# Nanobody mutations at the FlgN interface

The target is the FlgN protein from Sulfurihydrogenibium.

Target sequence: MGKKEIQDLFERLKDLLLVEKDLIVKAINDSQAVDQLNKVVEEKREVLLKLANYNPEDFKGFENMVREIQDLSKSNMILSQANLKFIESVFDSIFENASTYSTEGQIKKQSSSIINKKA

Starting nanobody, numbered sequentially along the chain: EVQLVESGGGLVQPGGSLRLSCAASGFDFYYYYMYWVRQAPGKGLEWVSEISRLLGTTKYADSVEGRFTISRDNAKNTLYLQMNSLRPEDTAVYYCAKDDDVVSPIDVEELSRGQGTLVTVSS

Modelled complex:
């Protein structure tokens, strides 16, 4: 029931991350691309907020899509840091009870704060 | 100066086919979801189909799924709608439309659209 909606939201987010990548590169030399990037950031936020309304068990079966989205977001992070912070907070909410580690080789702790650790 | 110019409409018999085209200019075409919407005589606007920007995901209204195919050519800034197995109820003005910053639900009245192309399906 919610699987089709989650599939649609992840596909929209993946498409949006591809657009974001192109706009980040283009924005170096194009002020119109900067305006479009702001709109993309707003749409990404709305998609992530809708995903946050689902329970963690609703995301079973989407692990590969989540990994692809995380990889795209990490690639975009090299180009722009602001977008990663929002994505990570939503994914932390989605997976806080189901997974003890994130993709990028970093371990997400269940209750420990990330005080000061080296990359 | 966003411009969307639809073409390819006309009179066709039931069961026939038409291919609509939309030439886009004044914006970076591939950065936008593109849509076909239609307005039958005396009716409001109806969402028909959409296509994503780069991923290529397509969606269709139930009334046209399996008969219509949306596609885009980002190199040519052109959107297409292949309409097969046309029925009299498909008679409408068809509009090419783009999404500026609307996420969901889609409000078809707020989409930027062209002047439309008339499709008449009649004996």
């Amino acid at each position: 029931m919610g699987k089709k909606e989650i599939q649609d939201l992840f596909e929209r987010l993946k498409d949006l991350l591809l657009v974001e990548k192109d706009l980040i590169v283009k924005a170096i030399n194009d002020s119109q691309a900067v305006d479009q990037l702001n709109k993309v950031v707003e749409e990404k936020r709305e998609v992530l907020l809708k995903l946050a309304n689902y329970n963690p068990e609703d995301f079973k079966g989407f692990e590969n899509m989540v990994r692809e989205i995380q990889d795209l977001s990490k690639s975009n992070m090299i180009l722009s840091q602001a977008n990663l912070k929002f994505i990570e907070s939503v994914f932390d909410s989605i997976f806080e009870n189901a997974s003890t580690y994130s993709t990028e080789g970093q371990i997400k702790k269940q209750s420990s704060s990330i005080i000061n650790k080296k990359a | 100066e966003v411009q969307l110019v639809e073409s390819g409409g006309g009179l066709v018999q039931p069961g026939g086919s038409l291919r609509l085209s939309c030439a886009a200019s004044g914006f970076d075409f591939y950065y936008y979801y593109m849509y076909w919407v239609r307005q039958a005589p005396g009716k409001g606007l109806e969402w028909v189909s959409e296509i994503s920007r780069l991923l290529g995901t397509t969606k269709y209204a139930d009334s046209v799924e399996g008969r219509f195919t949306i596609s885009r050519d980002n190199a040519k800034n052109t959107l297409y709608l292949q309409m097969n197995s046309l029925r009299p109820e498909d008679t409408a003005v068809y509009y090419c439309a783009k999404d500026d910053d609307v996420v969901s639900p889609i409000d078809v009245e707020e989409l930027s659209r062209g002047q439309g192309t008339l499709v008449t399906v009649s004996s």

All structures and binding effects described here are computed predictions, not measurements.

## The CDR2 and CDR3 loops

Step 1. What does R53I+L54R do? Binder Arg53 forms salt bridges with target Asp15 and Glu43, while Leu54 rests against target Leu18 and Val19.

Result: The pair is predicted to weaken binding, so the starting design stays. No reliable pose emerges, but losing the salt bridges and putting a charge on a hydrophobic patch are both plausible costs.

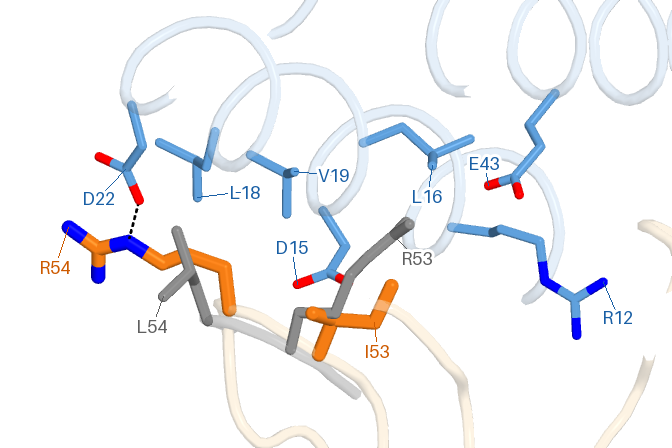
R53I+L54R near target Asp15, Leu18, Val19 and Glu43, with old side chains gray, new ones orange and target residues blue. Only one of the repeated predictions is pictured each time, with dashes for its possible hydrogen bonds; the discussion ignores those that don't recur across predictions.

Step 2. How does V103S+S104L fare? Binder Val103 lies against target Glu43 and Glu46, and Ser104 has no steady partner.

Result: It scores above the start and becomes the best design so far. Ser103 only grazes target Glu46, but Leu104 packs against target Arg12 and Lys50, with a backbone hydrogen bond to the latter. Leucine may suit the long carbon stems of these charged residues. Elsewhere, the binder gains polar links to target Lys26 and Glu11 and loses a backbone hydrogen bond to Arg12.

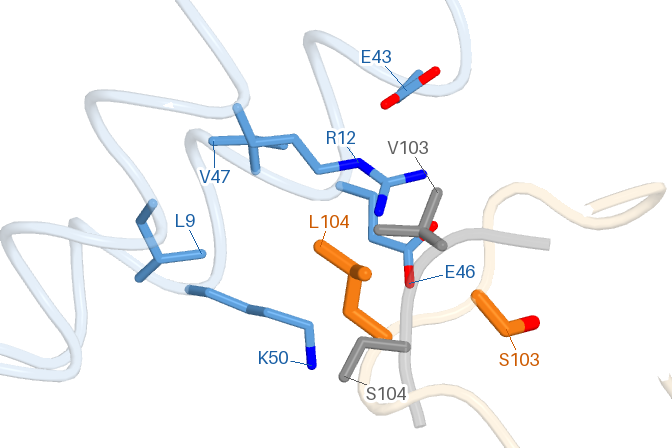
V103S+S104L near target Arg12, Glu43, Glu46 and Lys50.

## CDR1 and the patch around target Leu23

Step 3. What follows from Y31F+V102H? Binder Tyr31 touches target Val19 and Leu23 and hydrogen-bonds to Asp22 and Lys26. Binder Val102 meets target Glu43.

Result: The pair is predicted to strengthen binding greatly and is carried forward. Phe31 keeps target Val19 and Leu23 and adds Gln36, Lys39 and Val40, while His102 still meets target Glu43. Without its hydroxyl, the ring may settle better among nonpolar groups, though either mutation could supply the gain.

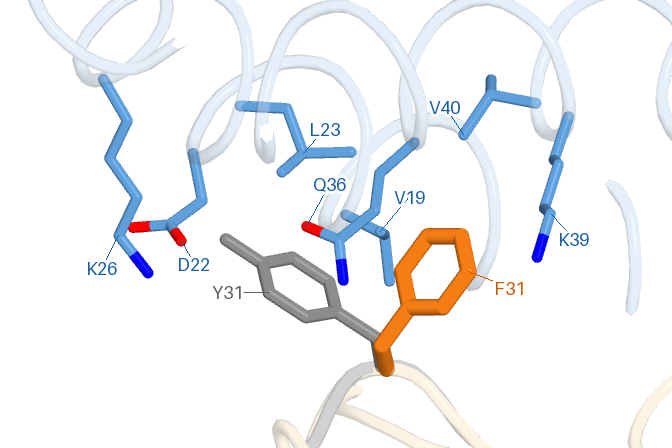
Y31F among target Val19, Leu23, Gln36, Lys39 and Val40.

Step 4. What happens with F31Y+L55P? Binder Phe31 occupies the patch just described. Leu55 lies along target Glu11, Lys14, Asp15 and Leu18, with a backbone hydrogen bond to Asp15.

Result: The variant scores far below the best design so far and cannot be placed reliably. Proline has no backbone NH to donate and restricts loop shape, so it may disrupt the hold on target Asp15.

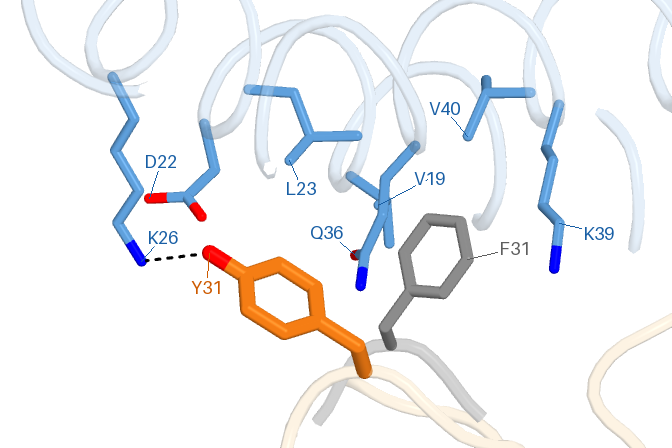
F31Y beside target Val19, Asp22, Leu23 and Lys26.

Step 5. How does F31N+S103N compare? Binder Phe31 spans target Val19, Leu23 and Val40, whereas Ser103 just brushes target Glu46.

Result: Predicted binding is much weaker, with no dependable pose. Small, polar asparagine is probably a poor substitute for a ring on this patch, although Asn103 may contribute.

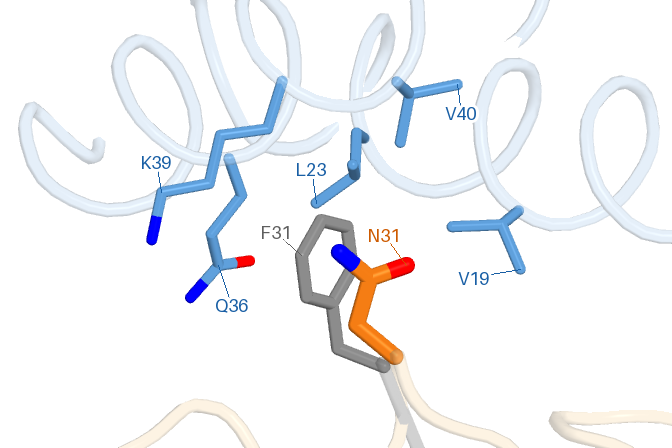
F31N facing target Val19, Leu23 and Val40.

Step 6. What is the effect of Y30E+F31Y? Binder Tyr30 hydrogen-bonds to target Asp22 and Lys26, next to the patch covered by Phe31.

Result: It scores about level with the best design so far and is not adopted. Glu30 forms a salt bridge with target Lys26 but sits near the like charge of Asp22. Tyr31 packs against target Val19, Asp22, Leu23 and Lys26, hydrogen-bonding to the last, and gives up Gln36, Lys39 and Val40. Gains and losses may cancel.

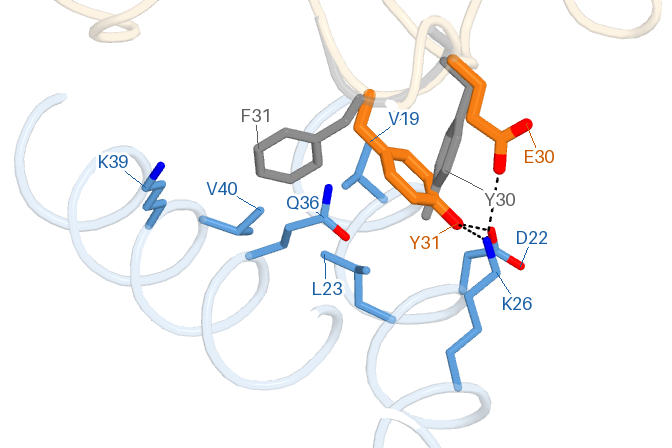
Y30E+F31Y near target Val19, Asp22, Leu23 and Lys26.

Step 7. What about F31Y+H102Y? Binder Phe31 reaches from target Val19 across to Val40, and His102 touches target Glu43.

Result: This pair is predicted to weaken binding sharply. Tyr31 retains only target Val19 and Leu23, while Tyr102 still touches target Glu43. Since Tyr31 is tolerated in step 6, either the larger ring at 102 is costly or Glu30 compensates in that variant.

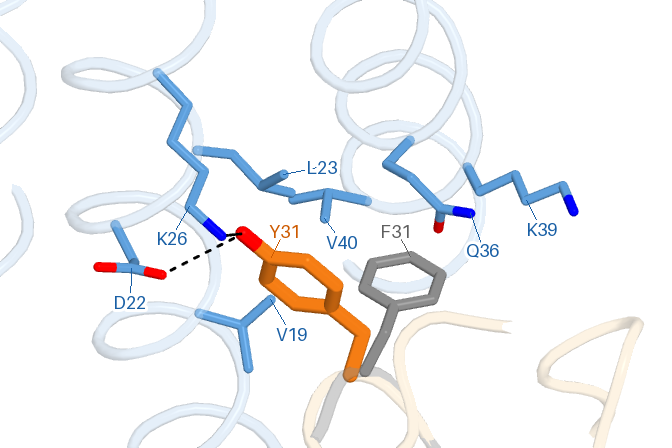
F31Y with target Val19, Leu23, Gln36 and Val40.

## CDR2 at target Asp15, and the flanking loops

Step 8. What does S52N+L55R do? Binder Ser52 and Leu55 both contact target Asp15, and the leucine also covers target Glu11, Lys14 and Leu18.

Result: It scores far below the best design so far, and its pose is uncertain. Arginine might pair with the nearby acids, but it also brings a positive charge toward target Lys14 and may fit less snugly than leucine.

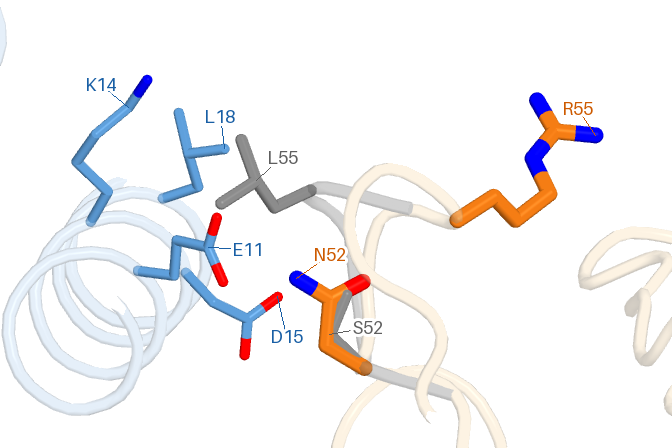
S52N+L55R laid onto the earlier design's pose, near target Glu11, Lys14, Asp15 and Leu18.

Step 9. How does L55Y+L104V fare? Binder Leu55 follows the target helix from Glu11 to Leu18, and Leu104 contacts target Arg12, Glu46 and Lys50.

Result: Computed binding weakens greatly. Tyr55 keeps only target Leu18, Val104 keeps only target Arg12, and binder Ser52 loses its contact with target Asp15. A bulky ring at one site and a shorter chain at the other both appear to spoil the fit.

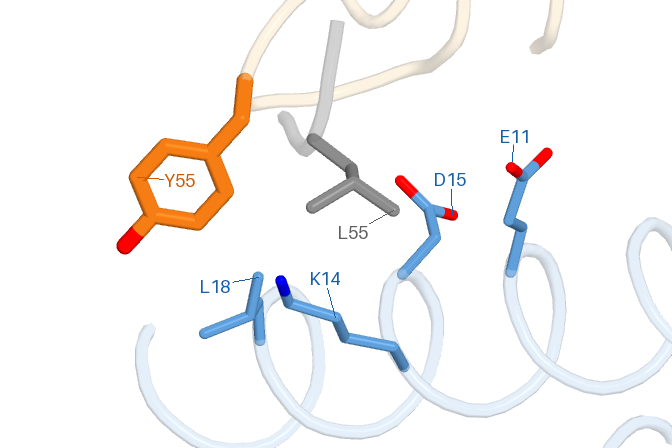
L55Y beside target Glu11, Lys14, Asp15 and Leu18.

Step 10. What comes of R53H+H102V? Binder Arg53 bridges target Asp15 and Glu43, despite the like charge of target Arg12 nearby. Binder His102 also touches that glutamate.

Result: The variant scores far below the best design so far and has no trustworthy pose. Earlier designs dock with Val102, which casts suspicion on His53, probably too short and too weakly charged to link both acids.

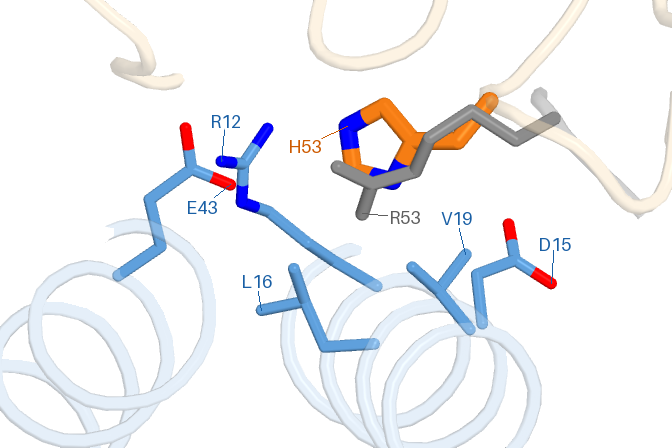
R53H near target Arg12, Asp15, Val19 and Glu43.

Step 11. What happens with F31H+K59R? Binder Phe31 sits on the patch around target Leu23, and Lys59 forms a salt bridge with target Asp8.

Result: A large loss of binding is predicted, without a reliable structure. Arginine preserves the charge at 59, so the more polar ring at 31 is the likelier cause, though the two are not separated.

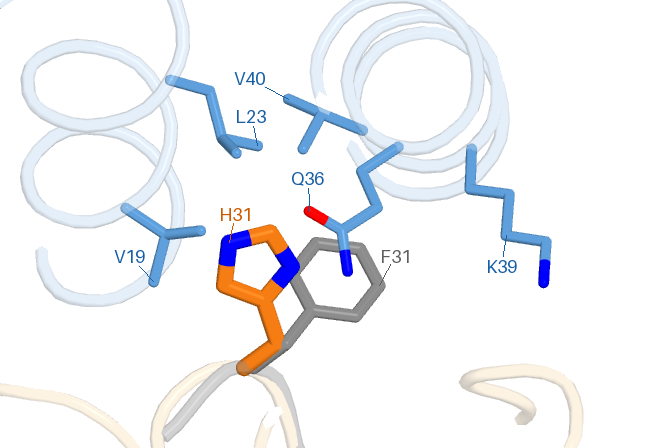
F31H laid onto the earlier design's pose, near target Val19, Leu23 and Val40.

Step 12. How does S52N+L54V compare? Binder Ser52 touches target Asp15. Leu54 makes a backbone hydrogen bond to that aspartate and covers target Leu18 and Val19.

Result: It scores below the best design so far. Both Asp15 contacts survive, but Val54 no longer reaches target Val19, and binder Leu104 loses its backbone hydrogen bond to target Glu46. Valine seems too short to cover both hydrophobic residues.

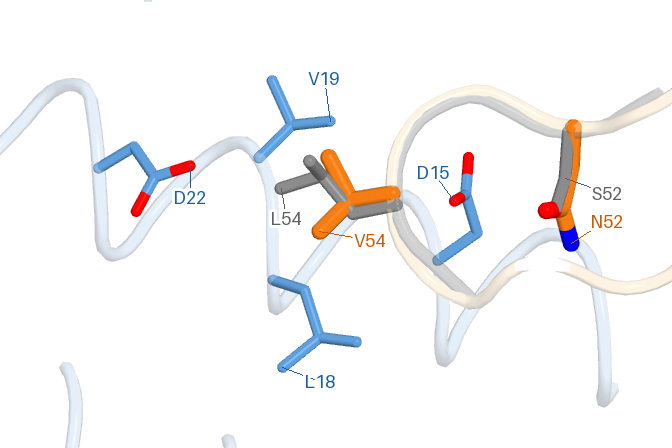
S52N+L54V beside target Asp15, Leu18 and Val19.

Step 13. What is the effect of R53I+L54K? Binder Arg53 pairs with target Asp15 and Glu43, while Leu54 lies over target Leu18 and Val19.

Result: The pair is predicted to weaken binding severely, leaving the pose unresolved. As in step 1, a positive charge at 54 apparently cannot stand in for one at 53.

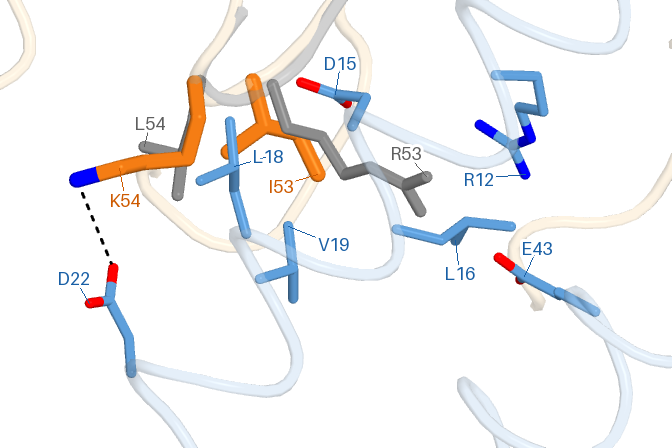
R53I+L54K near target Asp15, Leu18, Val19 and Glu43.

## The CDR1 and CDR3 flanks and the centre between them

Step 14. What does Y30D+Y33K do? Binder Tyr30 hydrogen-bonds to target Asp22 and Lys26, and Tyr33 leans on target Arg12.

Result: It scores far below the best design so far, with no clear placement. Repulsion is a possible reason, since Asp30 would face target Asp22 and Lys33 would face target Arg12.

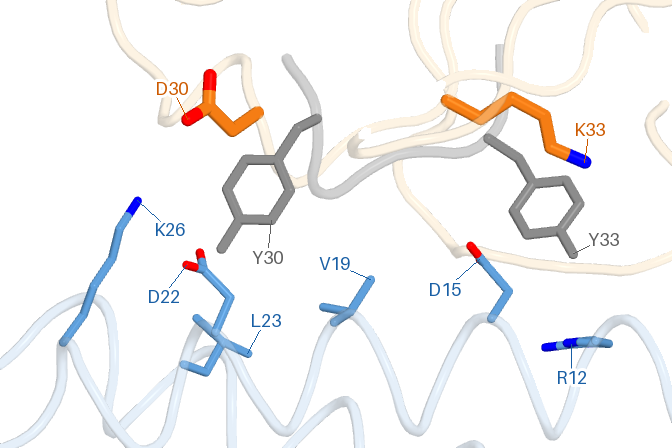
Y30D+Y33K near target Arg12, Asp22 and Lys26.

Step 15. What follows from L104I+P105E? Binder Leu104 contacts target Arg12, Glu46 and Lys50, while Pro105 makes no lasting contact.

Result: The pair is predicted to strengthen binding and gives the best design so far. Ile104 adds target Leu9 and Val47 to its packing, without the backbone hydrogen bond to Glu46, and Glu105 forms a salt bridge with target Lys50. Binder Ser103 gains a backbone hydrogen bond to target Arg12, while His102 loosens from target Glu43. Better hydrophobic fit and the new charge pair may both help.

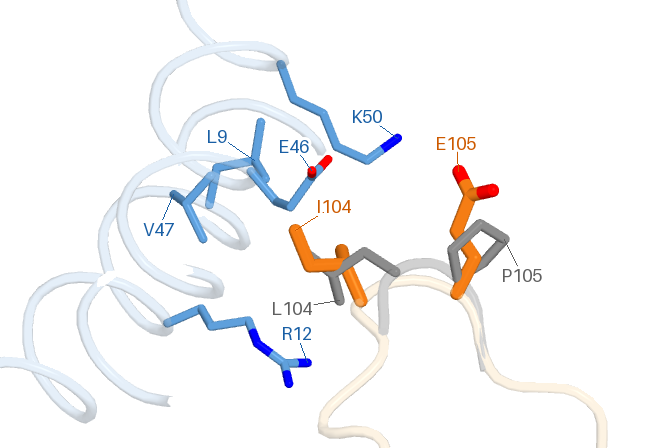
L104I+P105E among target Leu9, Arg12, Glu46, Val47 and Lys50.

Step 16. How does Y30W+F31S fare? Binder Tyr30 touches target Asp22 and hydrogen-bonds to Lys26, and Phe31 covers the patch around target Leu23.

Result: It scores far below the best design so far and yields no dependable pose. Serine probably leaves the patch uncovered, and a larger ring next door does not appear to compensate.

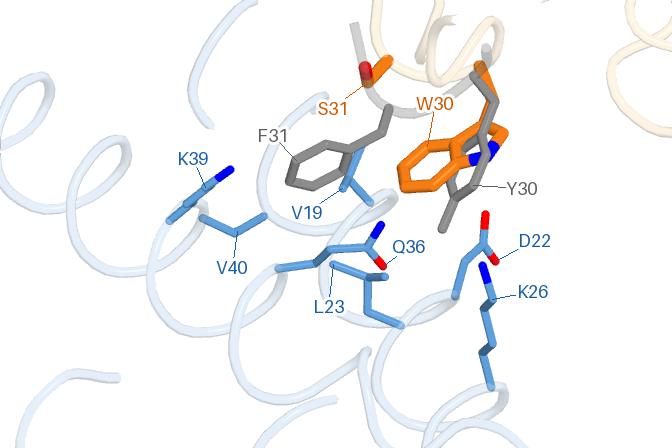
Y30W+F31S near target Val19, Asp22, Leu23 and Lys26.

Step 17. What about R53H+H102K? Binder Arg53 links target Asp15 and Glu43, while His102 now only skims target Arg12, Lys39 and Glu43.

Result: Predicted binding falls steeply, and the pose is uncertain. As in step 10, losing arginine's salt bridges is a likely cost, which lysine at 102 does not seem to repay.

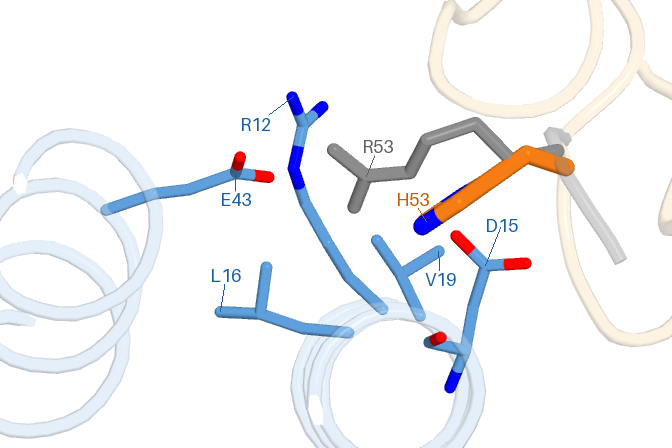
R53H laid onto the earlier design's pose, near target Arg12, Asp15 and Glu43.

Step 18. What happens with D100E+I104D? Binder Asp100 has no steady target partner, and Ile104 nestles among target Leu9, Arg12, Glu46, Val47 and Lys50.

Result: The variant scores far below the best design so far, with no reliable pose. Asp104 would put a charge against hydrophobic residues and near target Glu46, which probably matters more than the conservative change at 100.

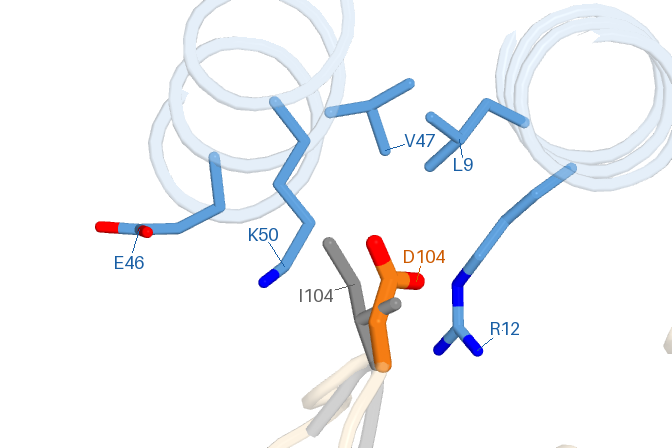
I104D laid onto the earlier design's pose, near target Leu9, Glu46, Val47 and Lys50.

## The whole interface

The best design overall comes from step 15 and scores far above the start. It combines steps 2, 3 and 15, for a net change of Y31F+V102H+V103S+S104I+P105E, and its interface is modelled with confidence.

Final sequence: EVQLVESGGGLVQPGGSLRLSCAASGFDFYFYYMYWVRQAPGKGLEWVSEISRLLGTTKYADSVEGRFTISRDNAKNTLYLQMNSLRPEDTAVYYCAKDDDHSIEIDVEELSRGQGTLVTVSS

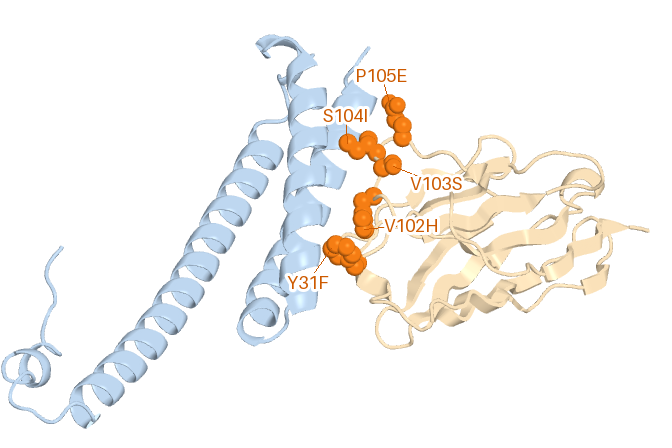
The final complex, with the target pale blue, the binder pale orange and side chains that differ from the start as orange spheres.

The predictions favor a binder that surrounds target Asp15 with CDR2: serine at 52, arginine at 53 to bridge target Asp15 and Glu43, and leucines at 54 and 55 along the helix. Binder Lys59 adds a salt bridge to target Asp8.

In CDR1, they favor phenylalanine at 31 against target Val19, Leu23 and Val40, with tyrosines retained at 30 and 33, although Glu30 with Tyr31 does about as well. In CDR3, they favor isoleucine at 104 against target Leu9 and Val47, and glutamate at 105 opposite target Lys50. Binder His102 and Ser103 are retained, but the contacts do not explain what histidine contributes.

Because every step pairs two mutations, these preferences are inferences. The predictions favor avoiding replacements for Arg53, shorter or charged side chains at 54 and 104, proline, arginine or tyrosine at 55, and smaller polar residues at 31.